# Designing a minibinder against Giardia Pcc1

The target is the transcription factor Pcc1 from Giardia intestinalis.

Target sequence: MSSGKHFSGALTLALSSSEEVDVLVKSLQGGVSLDAADTVTFSVEDTTVTVLIRASTLKQLRKMYGSYCEAADLVLETISRLGKTTIKN

Starting binder: DILIIMLAILFNEDVDPEDAEASIDVSKDSITFTLRDRTKNGVPRTLSLTIPKSSVNELKKKLREYGGDKLSEKELEEIKAFLDILAQ

This is the structural model for those sequences.
Amino acid sequence: MSSGKHFSGALTLALSSSEEVDVLVKSLQGGVSLDAADTVTFSVEDTTVTVLIRASTLKQLRKMYGSYCEAADLVLETISRLGKTTIKN
Amino acid sequence: DILIIMLAILFNEDVDPEDAEASIDVSKDSITFTLRDRTKNGVPRTLSLTIPKSSVNELKKKLREYGGDKLSEKELEEIKAFLDILAQ
């Protein structure tokens, strides 16, 4: 059998500030469940967050992309709403 | 367009083909697909996938399974032929 089981991927988000980075990384680390066979590594360069994903199957890799992208959308929407909240006075 | 649709299926993401850009990097033993778009809040997003060339047949089998009716039979065959070229 060929040894082509290693699927690897990345999700990269270019944020505007280190505050956004910190919130996002902490939220993603706590908000997405991982199977024991999978590896996820977070890295940050400047204000860009990279989520490195390794999985043994394509099905699992797709699940992880979906989970991390959905969680990130939610976190980023929350950050945006807090910044857009306007008090009328 | 068909490549962006394929990548959206593989990444399990809703991607607007009009607002996305795809690129491919072929090495000796692997292929890296990259999709660049934006999150719903406008944050620049990059999704990348690296597979061994030996896994191309597995990828081709899974495209129908994951894609369902998002790809016509003609589009699927075009993608499969393209993947074979990349894996040479």

Every structure and effect here is computed rather than measured, and comes from comparing predicted interfaces.

## P44V and L47E

What happens when the binder takes P44V and L47E? Predicted affinity decreases. Both positions lie on its third strand. V44 keeps the backbone hydrogen bond to target A14 but loses proline's packing against it. E47 still meets target L11 and Y65, placing a charge against largely nonpolar side chains. Either swap could be costly.

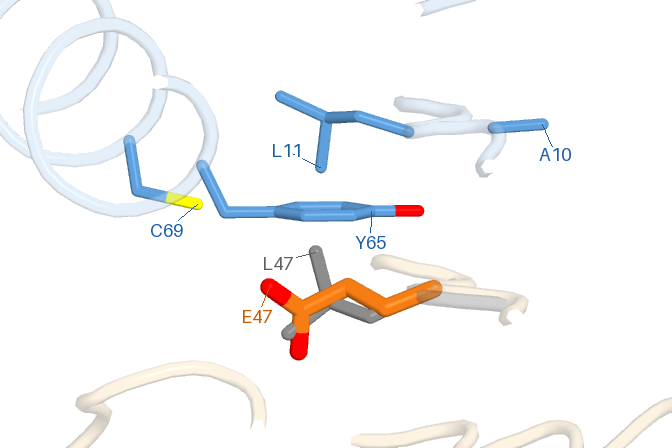
L47E near target L11 and Y65, with the old side chain gray, the new one orange and target residues blue. Here and below, any dashes link polar atoms that lie close in one sampled model; the description keeps to bonds found in a majority of the models.

## E13K and K62R

How does the starting binder respond to E13K and K62R? Computed binding holds steady, so neither is kept. Binder loop residue 13 rests on target C69 with either charge, and R62, in the binder's second helix, lies against target L58 as the lysine did.

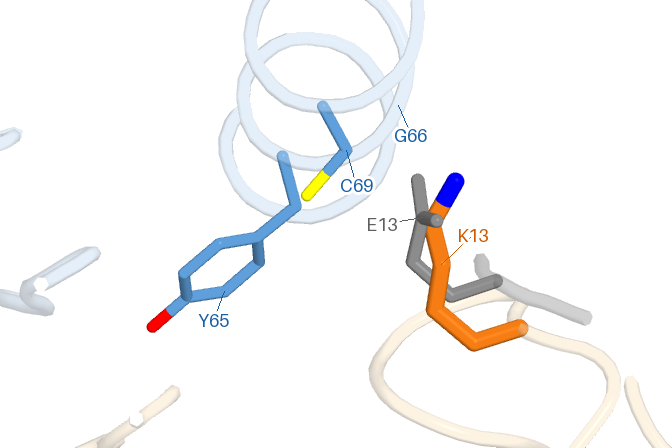
E13K beside target Y65, G66 and C69.

## I5R, F11M and N41M

What do I5R, F11M and N41M do together? The design underperforms badly in silico. Position 5, in the binder's first helix, has no lasting target contact before or after. Further along, M11 keeps target Y65 and adds L61, but gives up an aromatic ring. Binder loop residue M41 retains target E77 and loses L76, as does binder T39. Poorer coverage of that leucine may contribute.

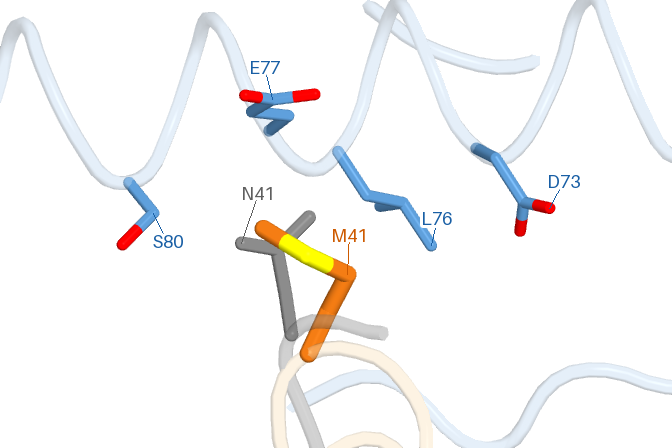
N41M near target D73, L76, E77 and S80.

## N12Y and L49E

And if the swaps are N12Y and L49E? The design is predicted to bind far worse, and its placement on the target becomes uncertain. Binder loop residue N12 had hydrogen-bonded to target R62, while strand residue L49 lay against target L61. Disturbing that bond or burying a charge could each be responsible, but the new contacts cannot be read reliably.

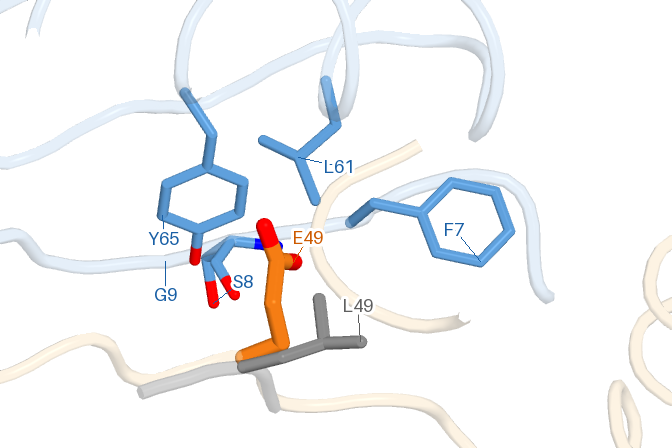
L49E, laid onto the earlier design's pose, near target F7, L61 and Y65.

## L49M and I85E

Where do L49M and I85E take us? Predicted affinity increases, and this becomes the working design. Binder M49 reaches target Y65 as well as L61, suggesting that a flexible nonpolar chain suits this space. Binder N12 also gains a hydrogen bond to the backbone of target R62. Position 85, in the binder's third helix, makes no persistent contact either way, so methionine is the likelier cause, though it is not tested alone.

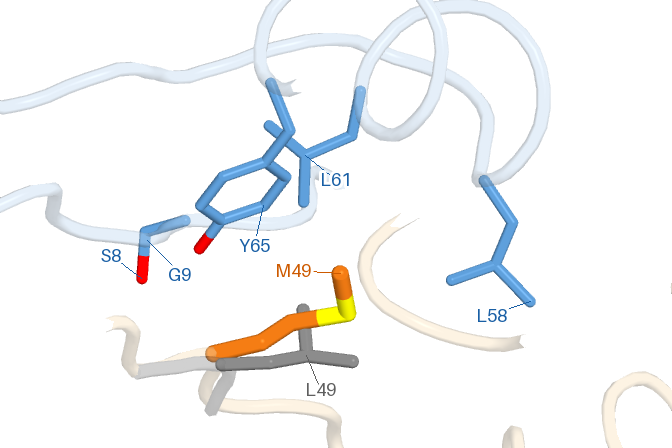
L49M among target L58, L61 and Y65.

## S27G and S48T

Do S27G and S48T change anything? Computed binding stays about level, and the working design stands. Binder loop position 27 has no regular target contact. On the third strand, T48 repeats serine's hydrogen bonds to target A10 and Y65. Both use the binder's backbone, which may explain the tolerance.

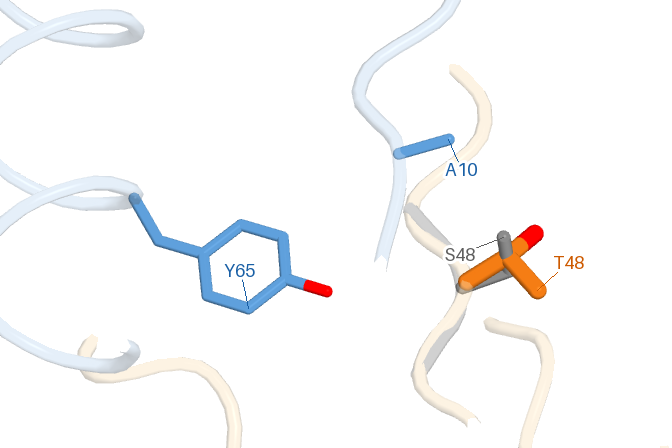
S48T beside target A10 and Y65.

## L10G, F11R and P52R

What follows from L10G, F11R and P52R? The result is a much poorer predicted binder. In the binder's first helix, G10 loses a backbone hydrogen bond to target R62, and R11 leaves target Y65, only grazing C69. On the strand, R52 gives up proline's contact with target F7 and just brushes H6. Two aromatic target residues lose nonpolar partners, and glycine may also loosen the helix.

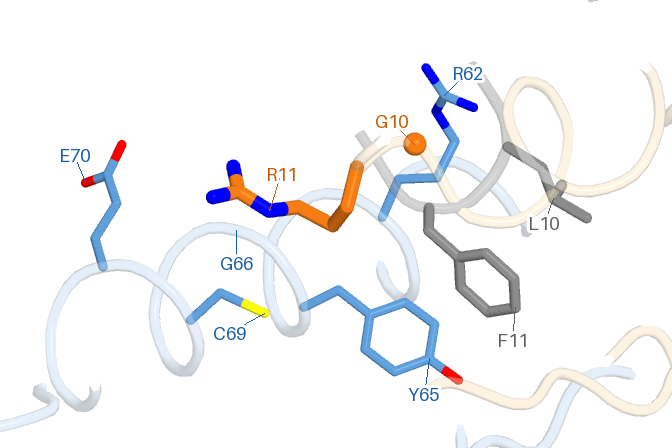
F11R and L10G, with the old binder laid onto the new pose, near target R62, Y65 and C69.

## I9N and F11L

How does the first helix take I9N and F11L? Computed binding goes down. Binder N9 preserves the backbone bond to target R62, and L11 still touches target Y65. However, neighboring binder N12 loses both hydrogen bonds to target R62. The swaps may shift the end of the helix, or leucine may cover the tyrosine less well than a ring does.

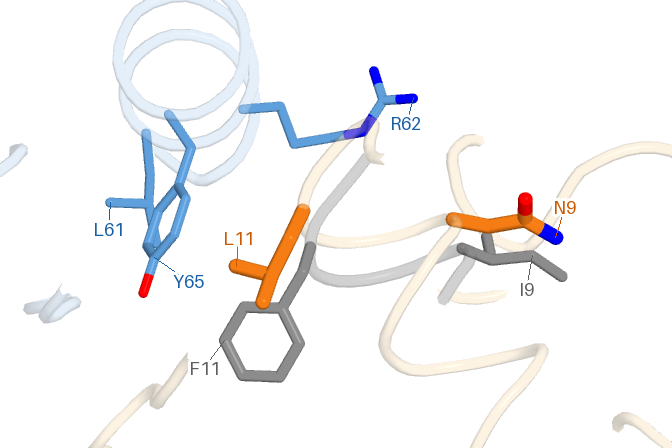
F11L and I9N near target L61, R62 and Y65.

## L47M and T50S

What about L47M and T50S, both on the third strand? Predicted affinity is essentially unchanged, and neither is carried forward. Binder M47 keeps target Y65 but lets go of L11, while S50 maintains the backbone pairing with target S8. Unlike glutamate, methionine keeps position 47 nonpolar, which may be what counts.

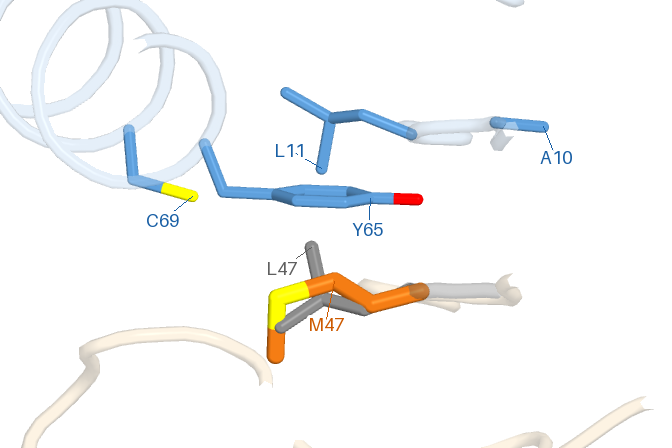
L47M near target L11, Y65 and C69.

## E13R and E58S

Does the picture shift with E13R and E58S? The design performs about the same in silico and is set aside. Binder R13 sits against target C69 just as glutamate did. In the binder's second helix, S58 loses contact with target L58, but binder Y66 picks it up, perhaps compensating.

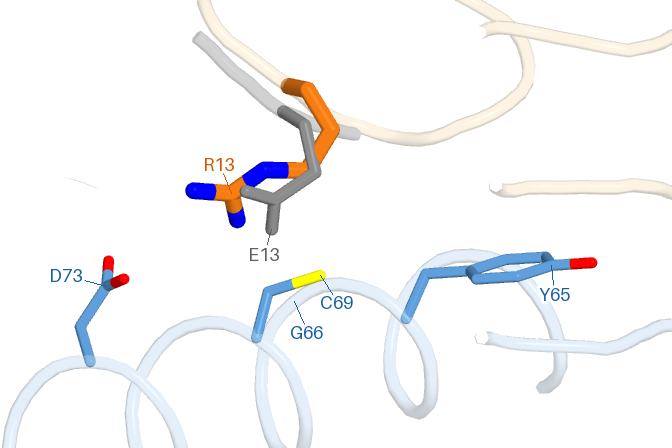
E13R near target G66, C69 and D73.

## E13L, L47E and S55A

How do E13L, L47E and S55A fare? The design is predicted to bind worse. In the binder's loops, L13 stays on target C69 and A55 on target F7. Binder E47 keeps target Y65 but loses L11. Both designs containing L47E have fallen back, which points to a cost for negative charge here, although other swaps accompany it each time.

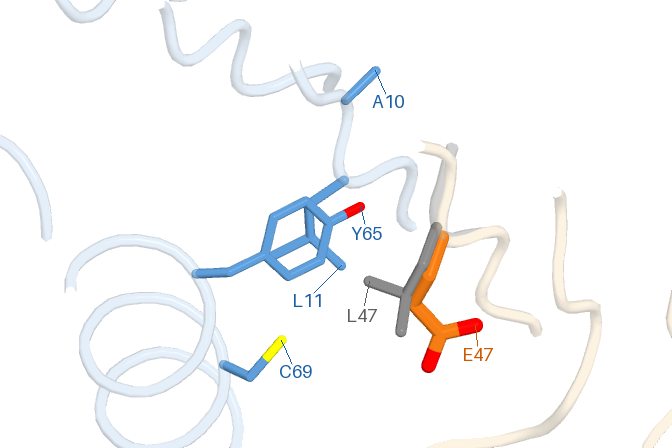
L47E beside target L11, Y65 and C69.

## L10M, P44S and R45Q

What comes of L10M, P44S and R45Q? Predicted affinity drops. Binder M10 loses its backbone bond to target R62 and is left skimming it. On the strand, Q45 covers target L11 and L13 as arginine did. Binder S44, like valine earlier, keeps the backbone bond to target A14 without packing against it, so proline's ring may supply a useful fit.

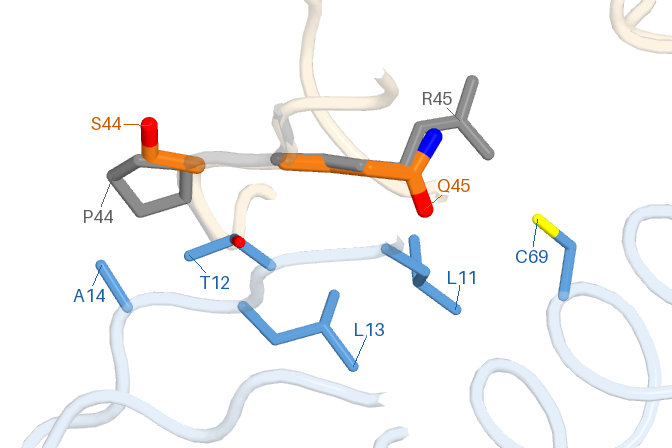
R45Q and P44S along target L11, T12, L13 and A14.

## I9V, S48T and K62L

What is the effect of I9V, S48T and K62L? This design outperforms the working design in silico and replaces it. Binder V9 keeps the backbone bond to target R62, and T48 keeps those to target A10 and Y65. Binder K62 had no stable contact left, whereas L62 packs against target L58 and R62. Binder I51 also moves from target F7 to L58. Since S48T appeared earlier without a gain, nonpolar packing around target L58 is a plausible explanation, though I9V may contribute.

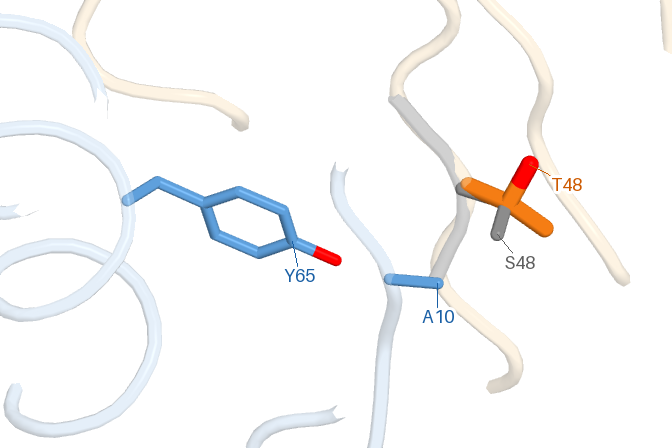
S48T next to target A10 and Y65.

## E13V and E75D

Do E13V and E75D matter? Computed binding hardly moves, so the working design remains. Binder V13 keeps target C69 and removes a negative charge close to target D73, with no evident benefit. Position 75, in the binder's third helix, has no steady partner on the target in either form.

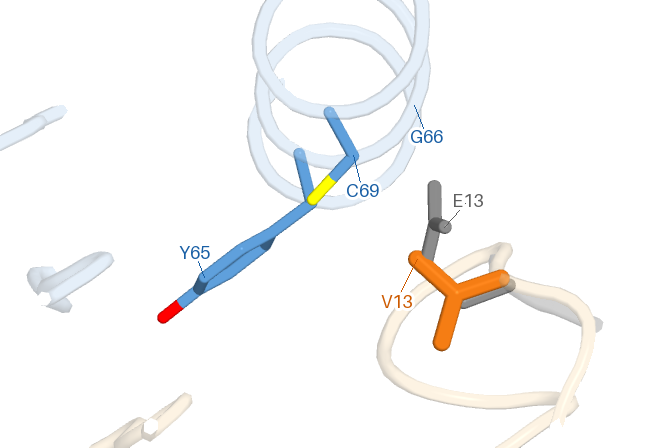
E13V near target Y65, G66 and C69.

## V43T, E58K and E65R

Where do V43T, E58K and E65R lead? The design is a poorer predicted binder. On the binder's strand, the more polar T43 holds target L13 and L76 but loses L15. In its second helix, K58 only grazes target F7 and L58, losing glutamate's hydrogen bond to the latter's backbone. Binder R65 forfeits a salt bridge with target K59. Positive charges probably sit poorly near that lysine, but the three effects cannot be separated.

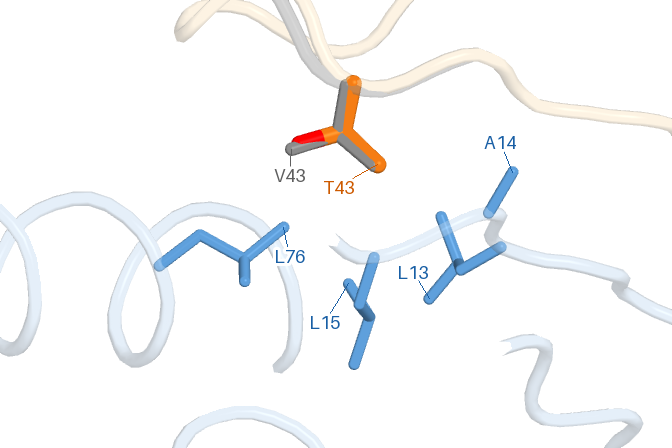
V43T among target L13, L15 and L76.

## F11W, N41H and T48V

What do we get from F11W, N41H and T48V? Predicted affinity falls sharply. Binder W11 still meets target Y65, and V48 retains its backbone bonds to target A10 and Y65. Binder H41 keeps target L76 and adds a hydrogen bond to E77. Binder N12, though, loses target G66 and its bond to the backbone of R62. The bulky tryptophan may displace its neighbor, but the contacts do not fully explain so large a fall.

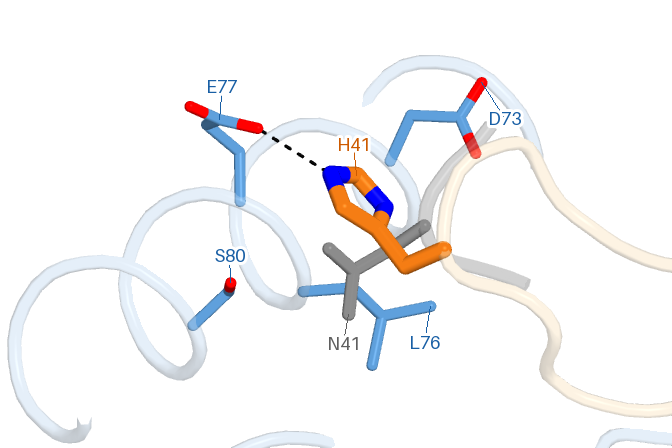
N41H near target D73, L76, E77 and S80.

## E13M, M49W and T50V

How does the binder respond to E13M, M49W and T50V? It underperforms in silico. Binder M13 stays on target C69, and V50 still pairs with target S8. Binder W49 adds target L58 to L61 and Y65, yet binder L62 loses target R62 and binder E58 loses target F7. The large ring may crowd a space that methionine fills comfortably.

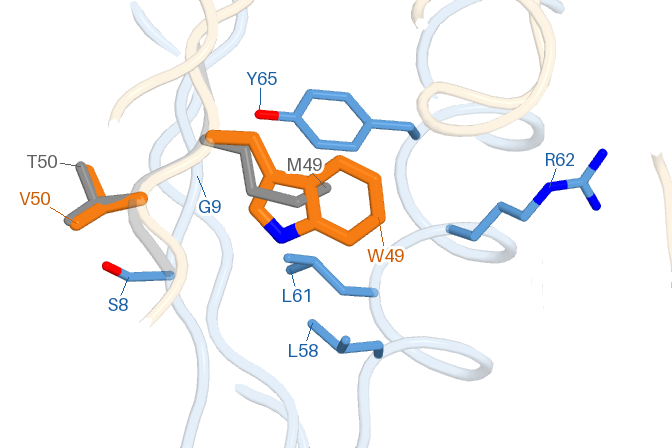
M49W and T50V near target S8, L58, L61 and Y65.

## What Pcc1 wants from a binder

The best design carries I9V, S48T, L49M, K62L and I85E, and is predicted to bind far better than the starting binder.

Final binder: DILIIMLAVLFNEDVDPEDAEASIDVSKDSITFTLRDRTKNGVPRTLTMTIPKSSVNELKKLLREYGGDKLSEKELEEIKAFLDELAQ

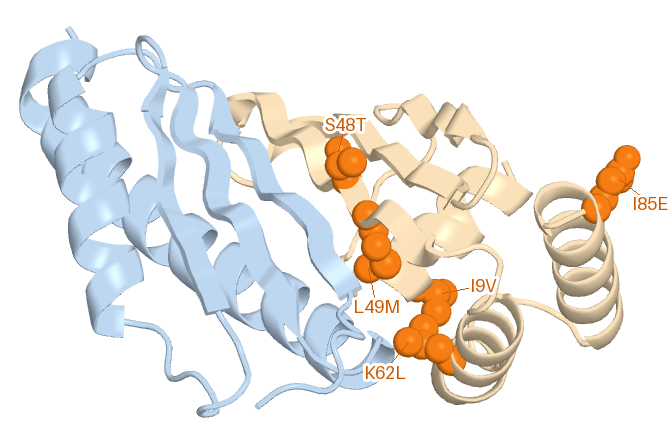
The final complex, with the target pale blue, the binder pale orange and side chains that differ from the start as orange spheres.

The predictions favor a binder strand whose positions 44, 46, 48 and 50 pair with the backbone of target A14, T12, A10 and S8. Serine and threonine both serve at 48 and 50, while proline looks best at 44. Between these, the favored side chains are nonpolar and moderate in size: valine at 43 against target L13, L15 and L76, leucine or methionine at 47 against target Y65, and methionine at 49 against target L61 and Y65.

Along the target's helix, the predictions favor binder F11 on target Y65, N12 hydrogen-bonded to target R62, L62 on target L58 and R62, and E65 paired with target K59. Binder position 13 tolerates several side chains, with no sign of a gain from any.

They argue against glutamate at binder 47 or 49, tryptophan at 49, reversing the charges at 58 and 65, and replacing L10, F11 or N41. Every swap comes with at least one other, so these preferences remain inferences.